Researcher: The target is the Halobacterial output domain-containing protein from Dictyobacter.

Target sequence: MSTPSQAQLWLEKNQENPAIQFLSAWITETLQRPLESIENIEIVPDDPDTPAEIEFIVSFADGSSATQTVQVAD

Starting antibody Fv, numbered sequentially along each chain: VH: QVQLQESGPGLVKPSQTLSLTCSFSGFSLSTSYNGMGWIRQPSGKGLEWLAHILFSGETYYNPSLKSRLTISKDTSKNQVSLKITSVTAADTAVYFCARLFDLQDYFFSWGQGTLVTVSS VL: DIQMTQSTSSLSASVGDRVTITCRASQSIYNELNWYQQKPGKAVKLLIYWASRLHSGVPSRFSGSGSGTDYTLTISSLQQEDFATYFCQQSDTIPFTFGQGTKLEIK

The two are predicted to dock like this:
């Protein structure tokens, strides 16, 4: 029995958030990776005071990673 | 540069309504993933989250105080307000407004705080 | 409500010491744990978010670790400006709750 990563659990808990729905779809549909393979997620605004874009960095159990950048709408 | 400034009455009598305003500059609360919250600290004690409001207008309240709290924003004035009804001595505290990053719910920029004393 | 316990309310240390401050949640909070620094007369400062991520502008001597219910803030080599009160905060479940704080004092 494998223990889900803290990142996987966080993603599952926050599925009502549109940004997290988008991130989940990108992982499963675009990258074709199961959510169970996620080891870590980083959410990095370009500027915490006046963000213009947010970088999502996803790390997987096999040591690979992928990045998706989302533009911040006003 | 980002600036946050709390303002309040200083002294409030029991049973009255406490009104607080957070005036800010250097960012827009209309920007996605932005929020503003209120946290208080009684003298020599810990911090208590009260409420926050998101860029979307969605509001969240501490359930233990929810019937007494109202948070609102005025985006055109760059202000967020908190009202606390029916105050008692237990509401005496320093009140902080703080900027929230909605995706991970951390308070990354805080005002200096304003002291409110509830005294008869 | 999720209770956040900082078992040590006050800690004495000297400049150059390695300092560890602990925080325990009453249930799993999935790394939704933040650390703050408070000094008298100054705005509260975010140090660490998401259990281990260093906020912009925070010196690298600060680090966070932990998972589940048990979390730690470490200062690797204490500096004069680090004497302050430190508190943890969970953001997993409303109401967001804070530990009672750990005051770090000069020895």
């Amino acid at each position: 029995m494998s223990t889900p990563s803290q990142a996987q659990l966080w993603l599952e808990k926050n599925q009502e958030n549109p940004a997290i729905q988008f991130l989940s779809a990108w992982i499963t549909e675009t990258l074709q990776r199961p959510l169970e393979s996620i080891e870590n997620i980083e959410i990095v605004p370009d500027d915490p005071d006046t963000p213009a874009e947010i970088e999502f960095i996803v790390s997987f159990a096999d040591g690979s990673s992928a990045t998706q950048t989302v533009q911040v709408a006003d | 540069q980002v600036q946050l400034q709390e303002s309040g009455p200083g002294l409030v009598k029991p049973s009255q309504t406490l009104s607080l305003t957070c005036s800010f500059s250097g960012f827009s609360l209309s920007t996605s993933y932005n929020g503003m919250g209120w946290i208080r600290q009684p003298s020599g004690k810990g911090l208590e989250w009260l409420a926050h409001i998101l860029f979307s207008g969605e509001t969240y309240y501490n359930p233990s105080l929810k019937s007494r709290l109202t948070i609102s924003k005025d985006t055109s004035k760059n202000q967020v307000s908190l009202k606390i009804t029916s105050v008692t001595a237990a509401d005496t505290a320093v009140y902080f407004c703080a900027r929230l990053f909605d995706l991970q719910d951390y308070f990354f920029s805080w005002g200096q705080g304003t002291l409110v004393t509830v005294s008869s | 409500d999720i209770q956040m316990t900082q078992s040590t309310s006050s800690l004495s240390a000297s400049v150059g010491d390695r300092v560890t401050i602990t925080c325990r949640a009453s249930q799993s909070i999935y790394n939704e744990l933040n650390w703050y620094q408070q000094k008298p007369g100054k705005a509260v400062k975010l140090l660490i978010y998401w259990a281990s991520r260093l906020h912009s502008g925070v010196p690298s001597r600060f680090s966070g670790s932990g998972s589940g219910t048990d979390y730690t803030l470490t200062i690797s080599s204490l500096q004069q400006e680090d004497f302050a009160t430190y508190f943890c905060q969970q953001s997993d479940t409303i109401p967001f709750t804070f530990g009672q704080g750990t005051k770090l004092e000069i020895k």

Modeller: All structures and shifts in binding here are computed predictions, with no measurement to confirm them.

Researcher: What happens with heavy-chain asparagine in place of Gln104 and histidine in place of Phe108?

Modeller: The mutant scores about level with the parent, our best design so far, which stays. Asn104 still touches target Ile43, while His108 trades packing on target Pro48 for packing and hydrogen bonding with Asp49.

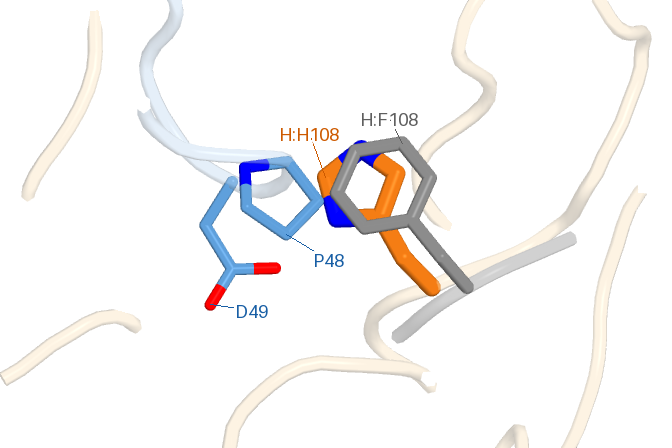
Heavy-chain histidine (orange) in place of Phe108 (gray), with target Pro48 and Asp49 (blue). Each close-up shows one of several predicted models, with close polar atoms joined by dashes; the text counts only contacts that most of the models share.

Researcher: And light-chain isoleucine in place of Tyr30, with tyrosine in place of Arg53?

Modeller: Essentially a tie, so neither is kept. Contacts with target Leu9 and Asn40 survive, while those with Gln6, Ile41 and Glu42 go at no apparent cost.

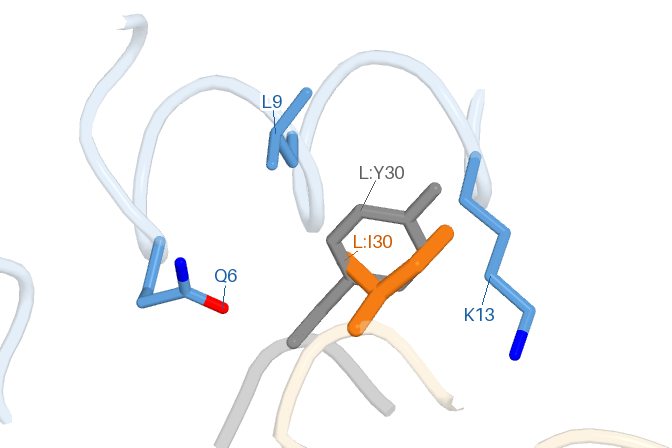
Light-chain isoleucine in place of Tyr30, with target Gln6, Leu9 and Lys13.

Researcher: What about heavy-chain leucine in place of Phe27 and asparagine in place of Ser32?

Modeller: It roughly matches the parent, which stands. Position 27 remains peripheral. Asn32 gains packing against target Val72, perhaps offsetting lost hydrogen bonding around Ala73 and Asp74.

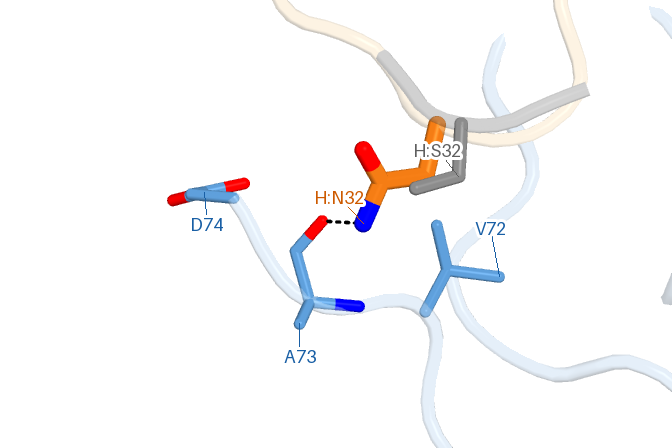
Heavy-chain asparagine in place of Ser32, with target Val72, Ala73 and Asp74.

Researcher: Heavy-chain tyrosine in place of Arg99, with light-chain tryptophan in place of Tyr30?

Modeller: That scores below the parent. Arg99 was hydrogen bonded to the backbone of target Asp49, and Tyr30 lay against target Leu9. The mutant cannot be placed reliably, so the cause is unclear.

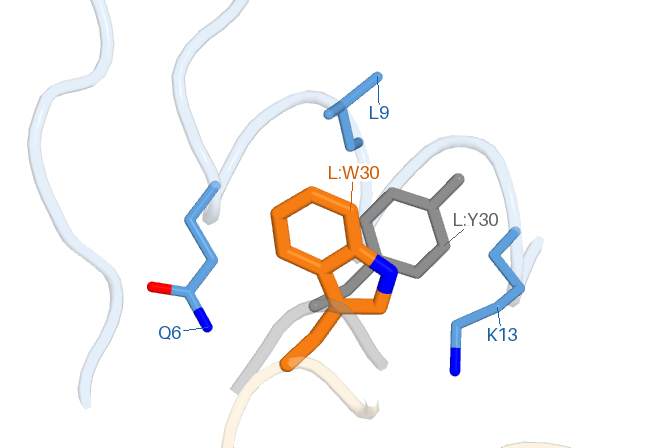
Light-chain tryptophan in place of Tyr30, with target Gln6, Leu9 and Lys13.

Researcher: How do heavy-chain asparagine in place of Thr31 and isoleucine in place of Phe101 fare?

Modeller: They also score below the parent. Thr31 met target Val72 and Asp74, and Phe101 covered target Ile43 and Ile54. Losing the ring may cost hydrophobic packing, but the new arrangement is uncertain.

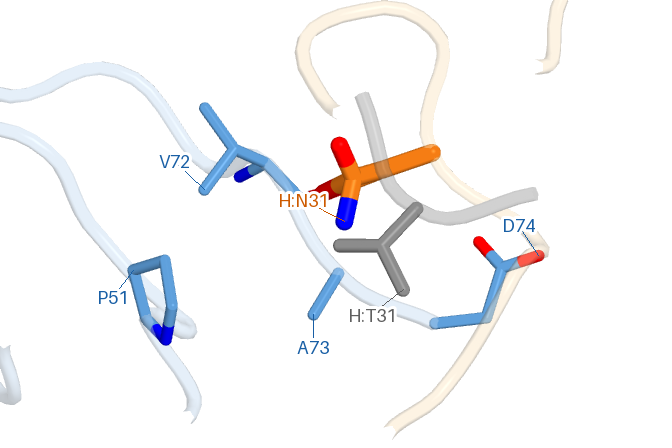
Heavy-chain asparagine in place of Thr31, with target Val72 and Asp74.

Researcher: Suppose the heavy chain takes valine in place of Phe27, serine in place of Thr31 and methionine in place of Phe108?

Modeller: This scores above the parent and replaces it. The antibody shifts: Ser31 hydrogen bonds to the backbone of target Val72, while Val27 and Met108 make little or no contact. Heavy-chain Arg99 gains a salt bridge to target Asp49, and heavy-chain Ser32 releases target Ala73. Smaller side chains may permit this resettling, though no single substitution can be credited.

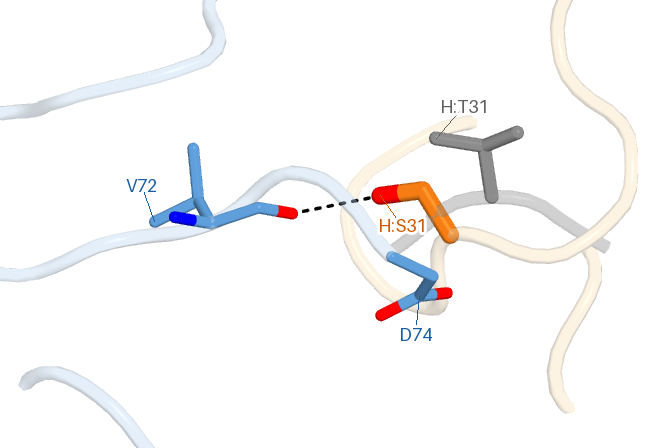
Heavy-chain serine in place of Thr31, with target Val72 and Asp74, the old binder overlaid on the new pose.

Researcher: From there, heavy-chain tryptophan in place of Phe101 and light-chain tyrosine in place of His55?

Modeller: The pair scores above the parent and is carried forward. Trp101 keeps target Pro51 and exchanges Ile54 for Val72, its broader ring plausibly suiting that nonpolar patch. Tyr55 preserves packing on target Pro48 and Asp49 and adds a hydrogen bond to the aspartate.

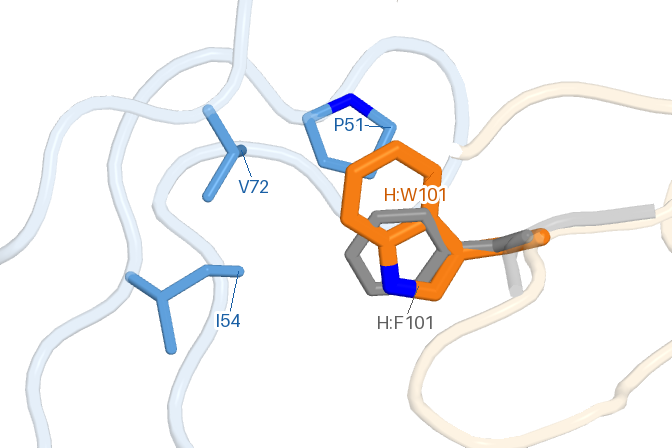
Heavy-chain tryptophan in place of Phe101, with target Pro51, Ile54 and Val72.

Researcher: What of light-chain histidine in place of Tyr30 and tyrosine in place of Asp92?

Modeller: The mutant scores below the parent. By now Tyr30 rests on target Gln6, Ala7 and Trp10 and hydrogen bonds to Asn40 and the Ile41 backbone; the shorter histidine reaches only Gln6. Uncharged Tyr92 also forfeits the salt bridge to target Lys13. Either loss could matter.

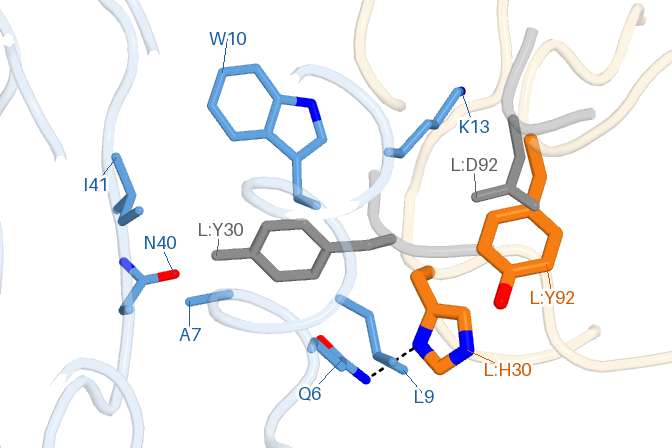
Light-chain histidine in place of Tyr30 and tyrosine in place of Asp92, with target Gln6, Trp10, Lys13 and Asn40.

Researcher: Heavy-chain glutamate in place of Asp102, with light-chain phenylalanine in place of Tyr55?

Modeller: About even, and the parent stays. The longer Glu102 hydrogen bonds to target Asn17, while Phe55 keeps its packing but loses the bond to target Asp49. The hydroxyl may be dispensable, or the changes may cancel.

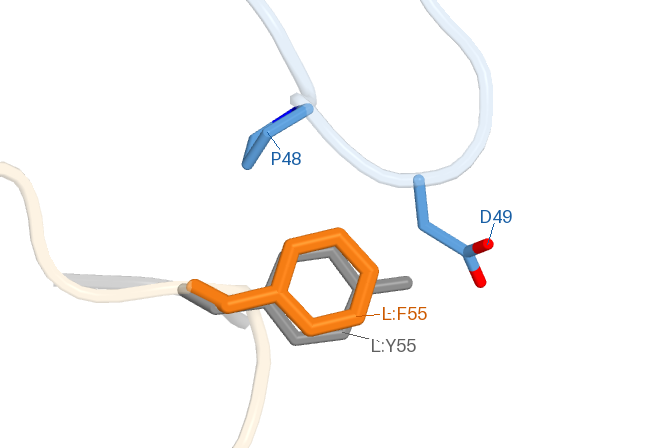
Light-chain phenylalanine in place of Tyr55, with target Pro48 and Asp49.

Researcher: And heavy-chain threonine in place of Ser109, plus light-chain proline in place of Tyr49 and alanine in place of Arg53?

Modeller: Together they score far below the parent. Tyr49, a framework residue, covered target Pro45 and Pro48, and Arg53 leaned on target Val44. No dependable structure emerges, but proline could both remove packing and distort the neighbouring loop.

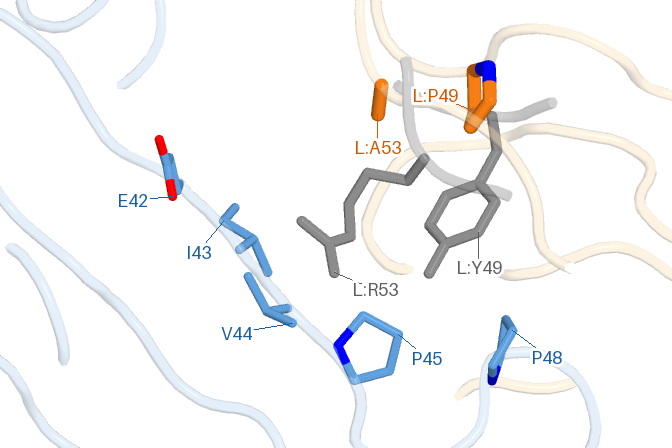
Light-chain proline in place of Tyr49 and alanine in place of Arg53, with target Val44, Pro45 and Pro48.

Researcher: What about heavy-chain phenylalanine in place of Tyr33 and light-chain tryptophan in place of Tyr49?

Modeller: That scores far below the parent too. Lacking the hydroxyl, Phe33 loses hydrogen bonds to target Asn17 and the Ala19 backbone, settling against Ala19, Ile54 and Val72. Trp49 retains the proline contacts, so suspicion falls on position 33, though tryptophan's bulk may contribute.

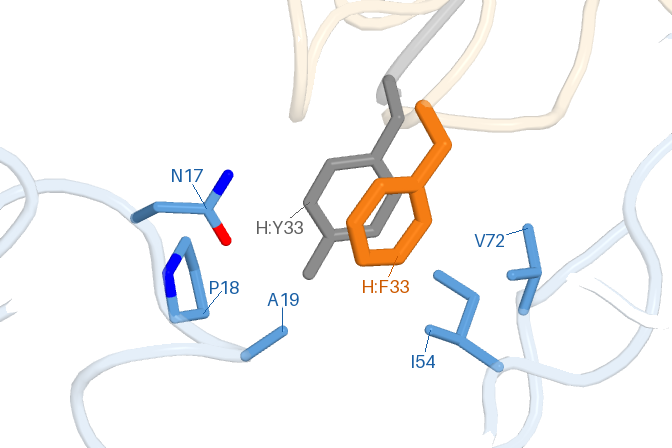
Heavy-chain phenylalanine in place of Tyr33, with target Asn17, Ala19 and Val72.

Researcher: Heavy-chain methionine in place of Trp101, with light-chain valine in place of Tyr30 and tyrosine in place of Glu32?

Modeller: The result is far below the parent. Met101 loses target Val72, Val30 holds only target Gln6, and Tyr32 cannot form glutamate's salt bridge to target Lys13. Both chains seem to lose grip.

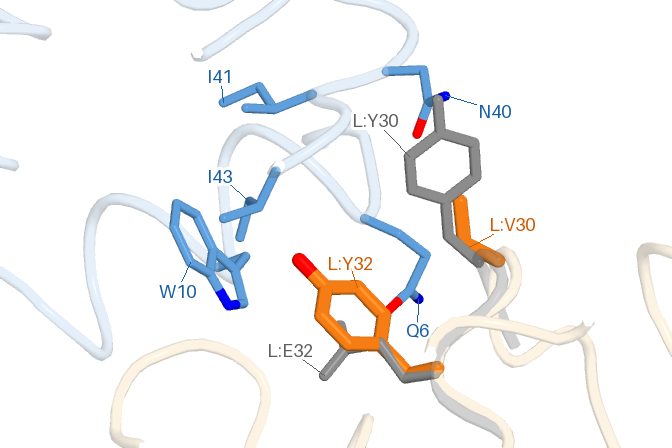
Light-chain valine in place of Tyr30 and tyrosine in place of Glu32, with target Gln6 and Trp10, the old binder overlaid on the new pose.

Researcher: How about heavy-chain asparagine in place of Met108 and light-chain lysine in place of Tyr55?

Modeller: It scores below the parent. Asn108 gains hydrogen bonds to the target backbone, and Lys55 forms a salt bridge with target Asp49, but heavy-chain Arg99 loses its own. The positive charges may compete, and the ring against target Pro48 is gone.

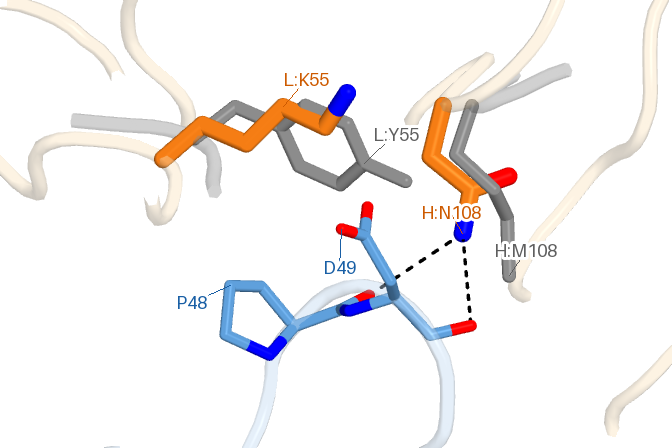
Light-chain lysine in place of Tyr55 and heavy-chain asparagine in place of Met108, with target Pro48 and Asp49.

Researcher: Heavy-chain tyrosine in place of Leu103, and light-chain phenylalanine in place of Trp50?

Modeller: This mutant scores far below the parent. Tyr103 leaves target Ile20 for Ile43 and Phe56, and heavy-chain Tyr33 loses its hydrogen bonds. The smaller Phe50 gives up packing on target Trp10 and Ile43. Size may matter at either site.

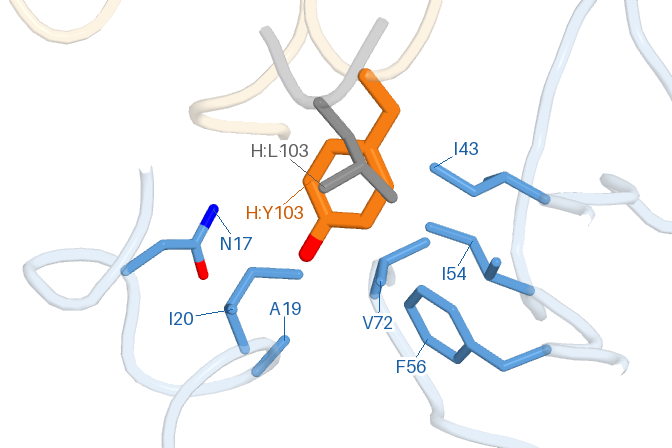
Heavy-chain tyrosine in place of Leu103, with target Ile20, Ile43, Ile54 and Phe56.

Researcher: What if the heavy chain has arginine in place of Ser30, phenylalanine in place of Tyr33 and isoleucine in place of Arg99?

Modeller: It lands far below the parent, with no trustworthy placement. Ser30 only grazed target Asp74, so the likelier causes are removing Tyr33's hydroxyl and the charge that paired with target Asp49.

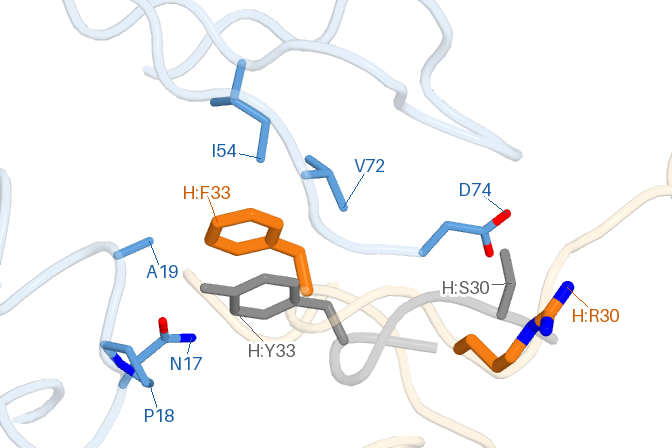
Heavy-chain arginine in place of Ser30 and phenylalanine in place of Tyr33, with target Asn17, Ala19 and Asp74.

Researcher: And heavy-chain aspartate in place of Ser31 and threonine in place of Ser109, with light-chain histidine in place of Tyr30?

Modeller: Again far below the parent. Asp31 loses serine's hydrogen bond to target Val72 and may be repelled by nearby target Asp74. His30 touches only target Gln6, while position 109 remains marginal.

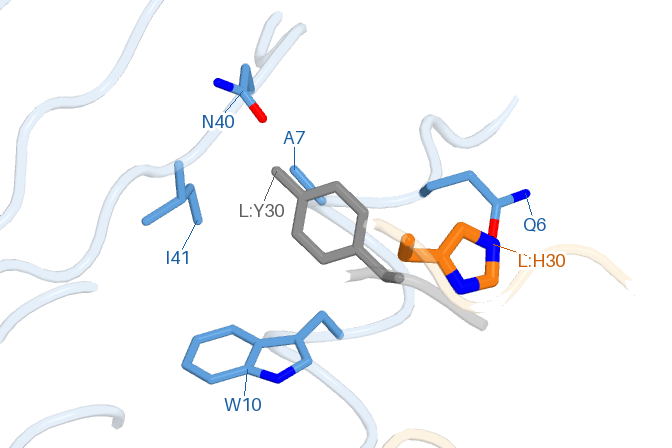
Light-chain histidine in place of Tyr30, with target Gln6, Trp10 and Asn40.

Researcher: Heavy-chain lysine in place of Arg99 and leucine in place of Tyr106?

Modeller: These score far below the parent. Arg99 held target Asp49 by both charge and backbone, while Tyr106 packed against target Pro48 and bonded to its backbone. The new contacts are uncertain, but lysine lacks arginine's branched hydrogen-bonding group, and leucine has neither ring nor hydroxyl.

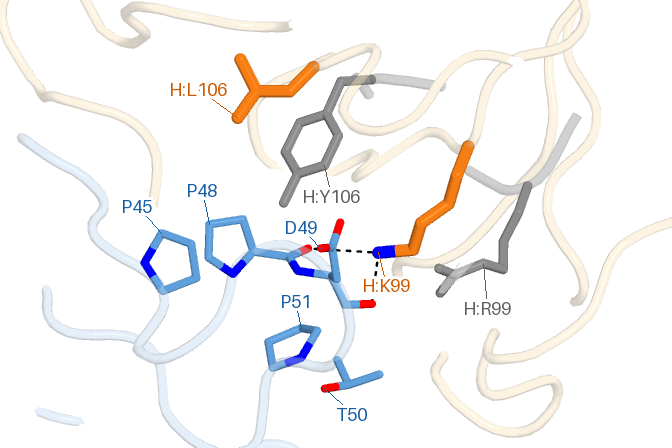
Heavy-chain lysine in place of Arg99 and leucine in place of Tyr106, with target Pro48 and Asp49.

Researcher: What about heavy-chain asparagine in place of Gln104 and histidine in place of Met108?

Modeller: The mutant scores above the parent, and both substitutions are kept. Asn104 still packs against target Ile43 and now bonds to its backbone. His108 packs against target Asp49 and bonds to its backbone, where methionine only brushed past. The same residues made no clear difference in the starting design, so their value probably depends on the shifted pose or intervening substitutions.

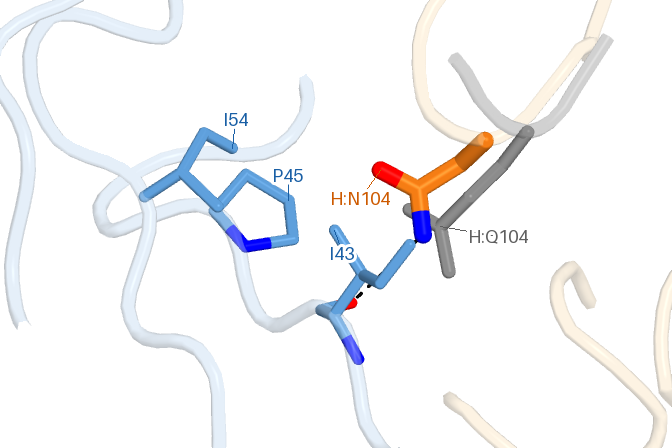
Heavy-chain asparagine in place of Gln104, with target Ile43, Pro45 and Ile54.

Researcher: Which design is best overall?

Modeller: That one, carrying heavy-chain Val27, Ser31, Trp101, Asn104 and His108 and light-chain Tyr55. It scores far above the start, with moderate confidence in its predicted interface.

Its sequence: VH: QVQLQESGPGLVKPSQTLSLTCSFSGVSLSSSYNGMGWIRQPSGKGLEWLAHILFSGETYYNPSLKSRLTISKDTSKNQVSLKITSVTAADTAVYFCARLWDLNDYFHSWGQGTLVTVSS VL: DIQMTQSTSSLSASVGDRVTITCRASQSIYNELNWYQQKPGKAVKLLIYWASRLYSGVPSRFSGSGSGTDYTLTISSLQQEDFATYFCQQSDTIPFTFGQGTKLEIK

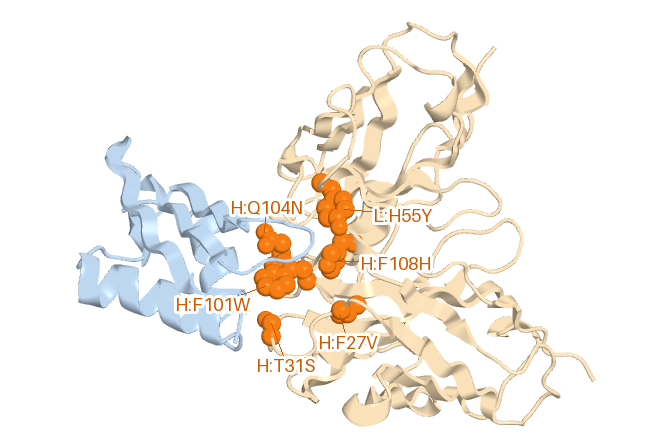
The final complex, target pale blue and binder pale orange, with side chains that differ from the start as orange spheres.

Researcher: So what does this target want from a binder?

Modeller: The substitutions come in groups, so individual roles are inferred. Around target Pro45, Pro48 and Asp49, the predictions favor rings and a single positive partner for the aspartate: heavy-chain Tyr106, His108 and Arg99, with light-chain Tyr49 and Tyr55.

On the nonpolar target surface of Ala19, Pro51, Ile54 and Val72, they favor heavy-chain Tyr33, Trp101 and Leu103, flanked by small polar Ser31 and Asn104 bonding to the target backbone. Along the target helix bearing Trp10 and Lys13, they favor large aromatics and acids: light-chain Tyr30, Trp50, Glu32 and Asp92.

In this pose, the predictions argue against shrinking those light-chain aromatics, neutralizing those acids, removing heavy-chain Tyr33's hydroxyl, replacing heavy-chain Arg99 or giving it a rival positive charge, and placing an acid near target Asp74.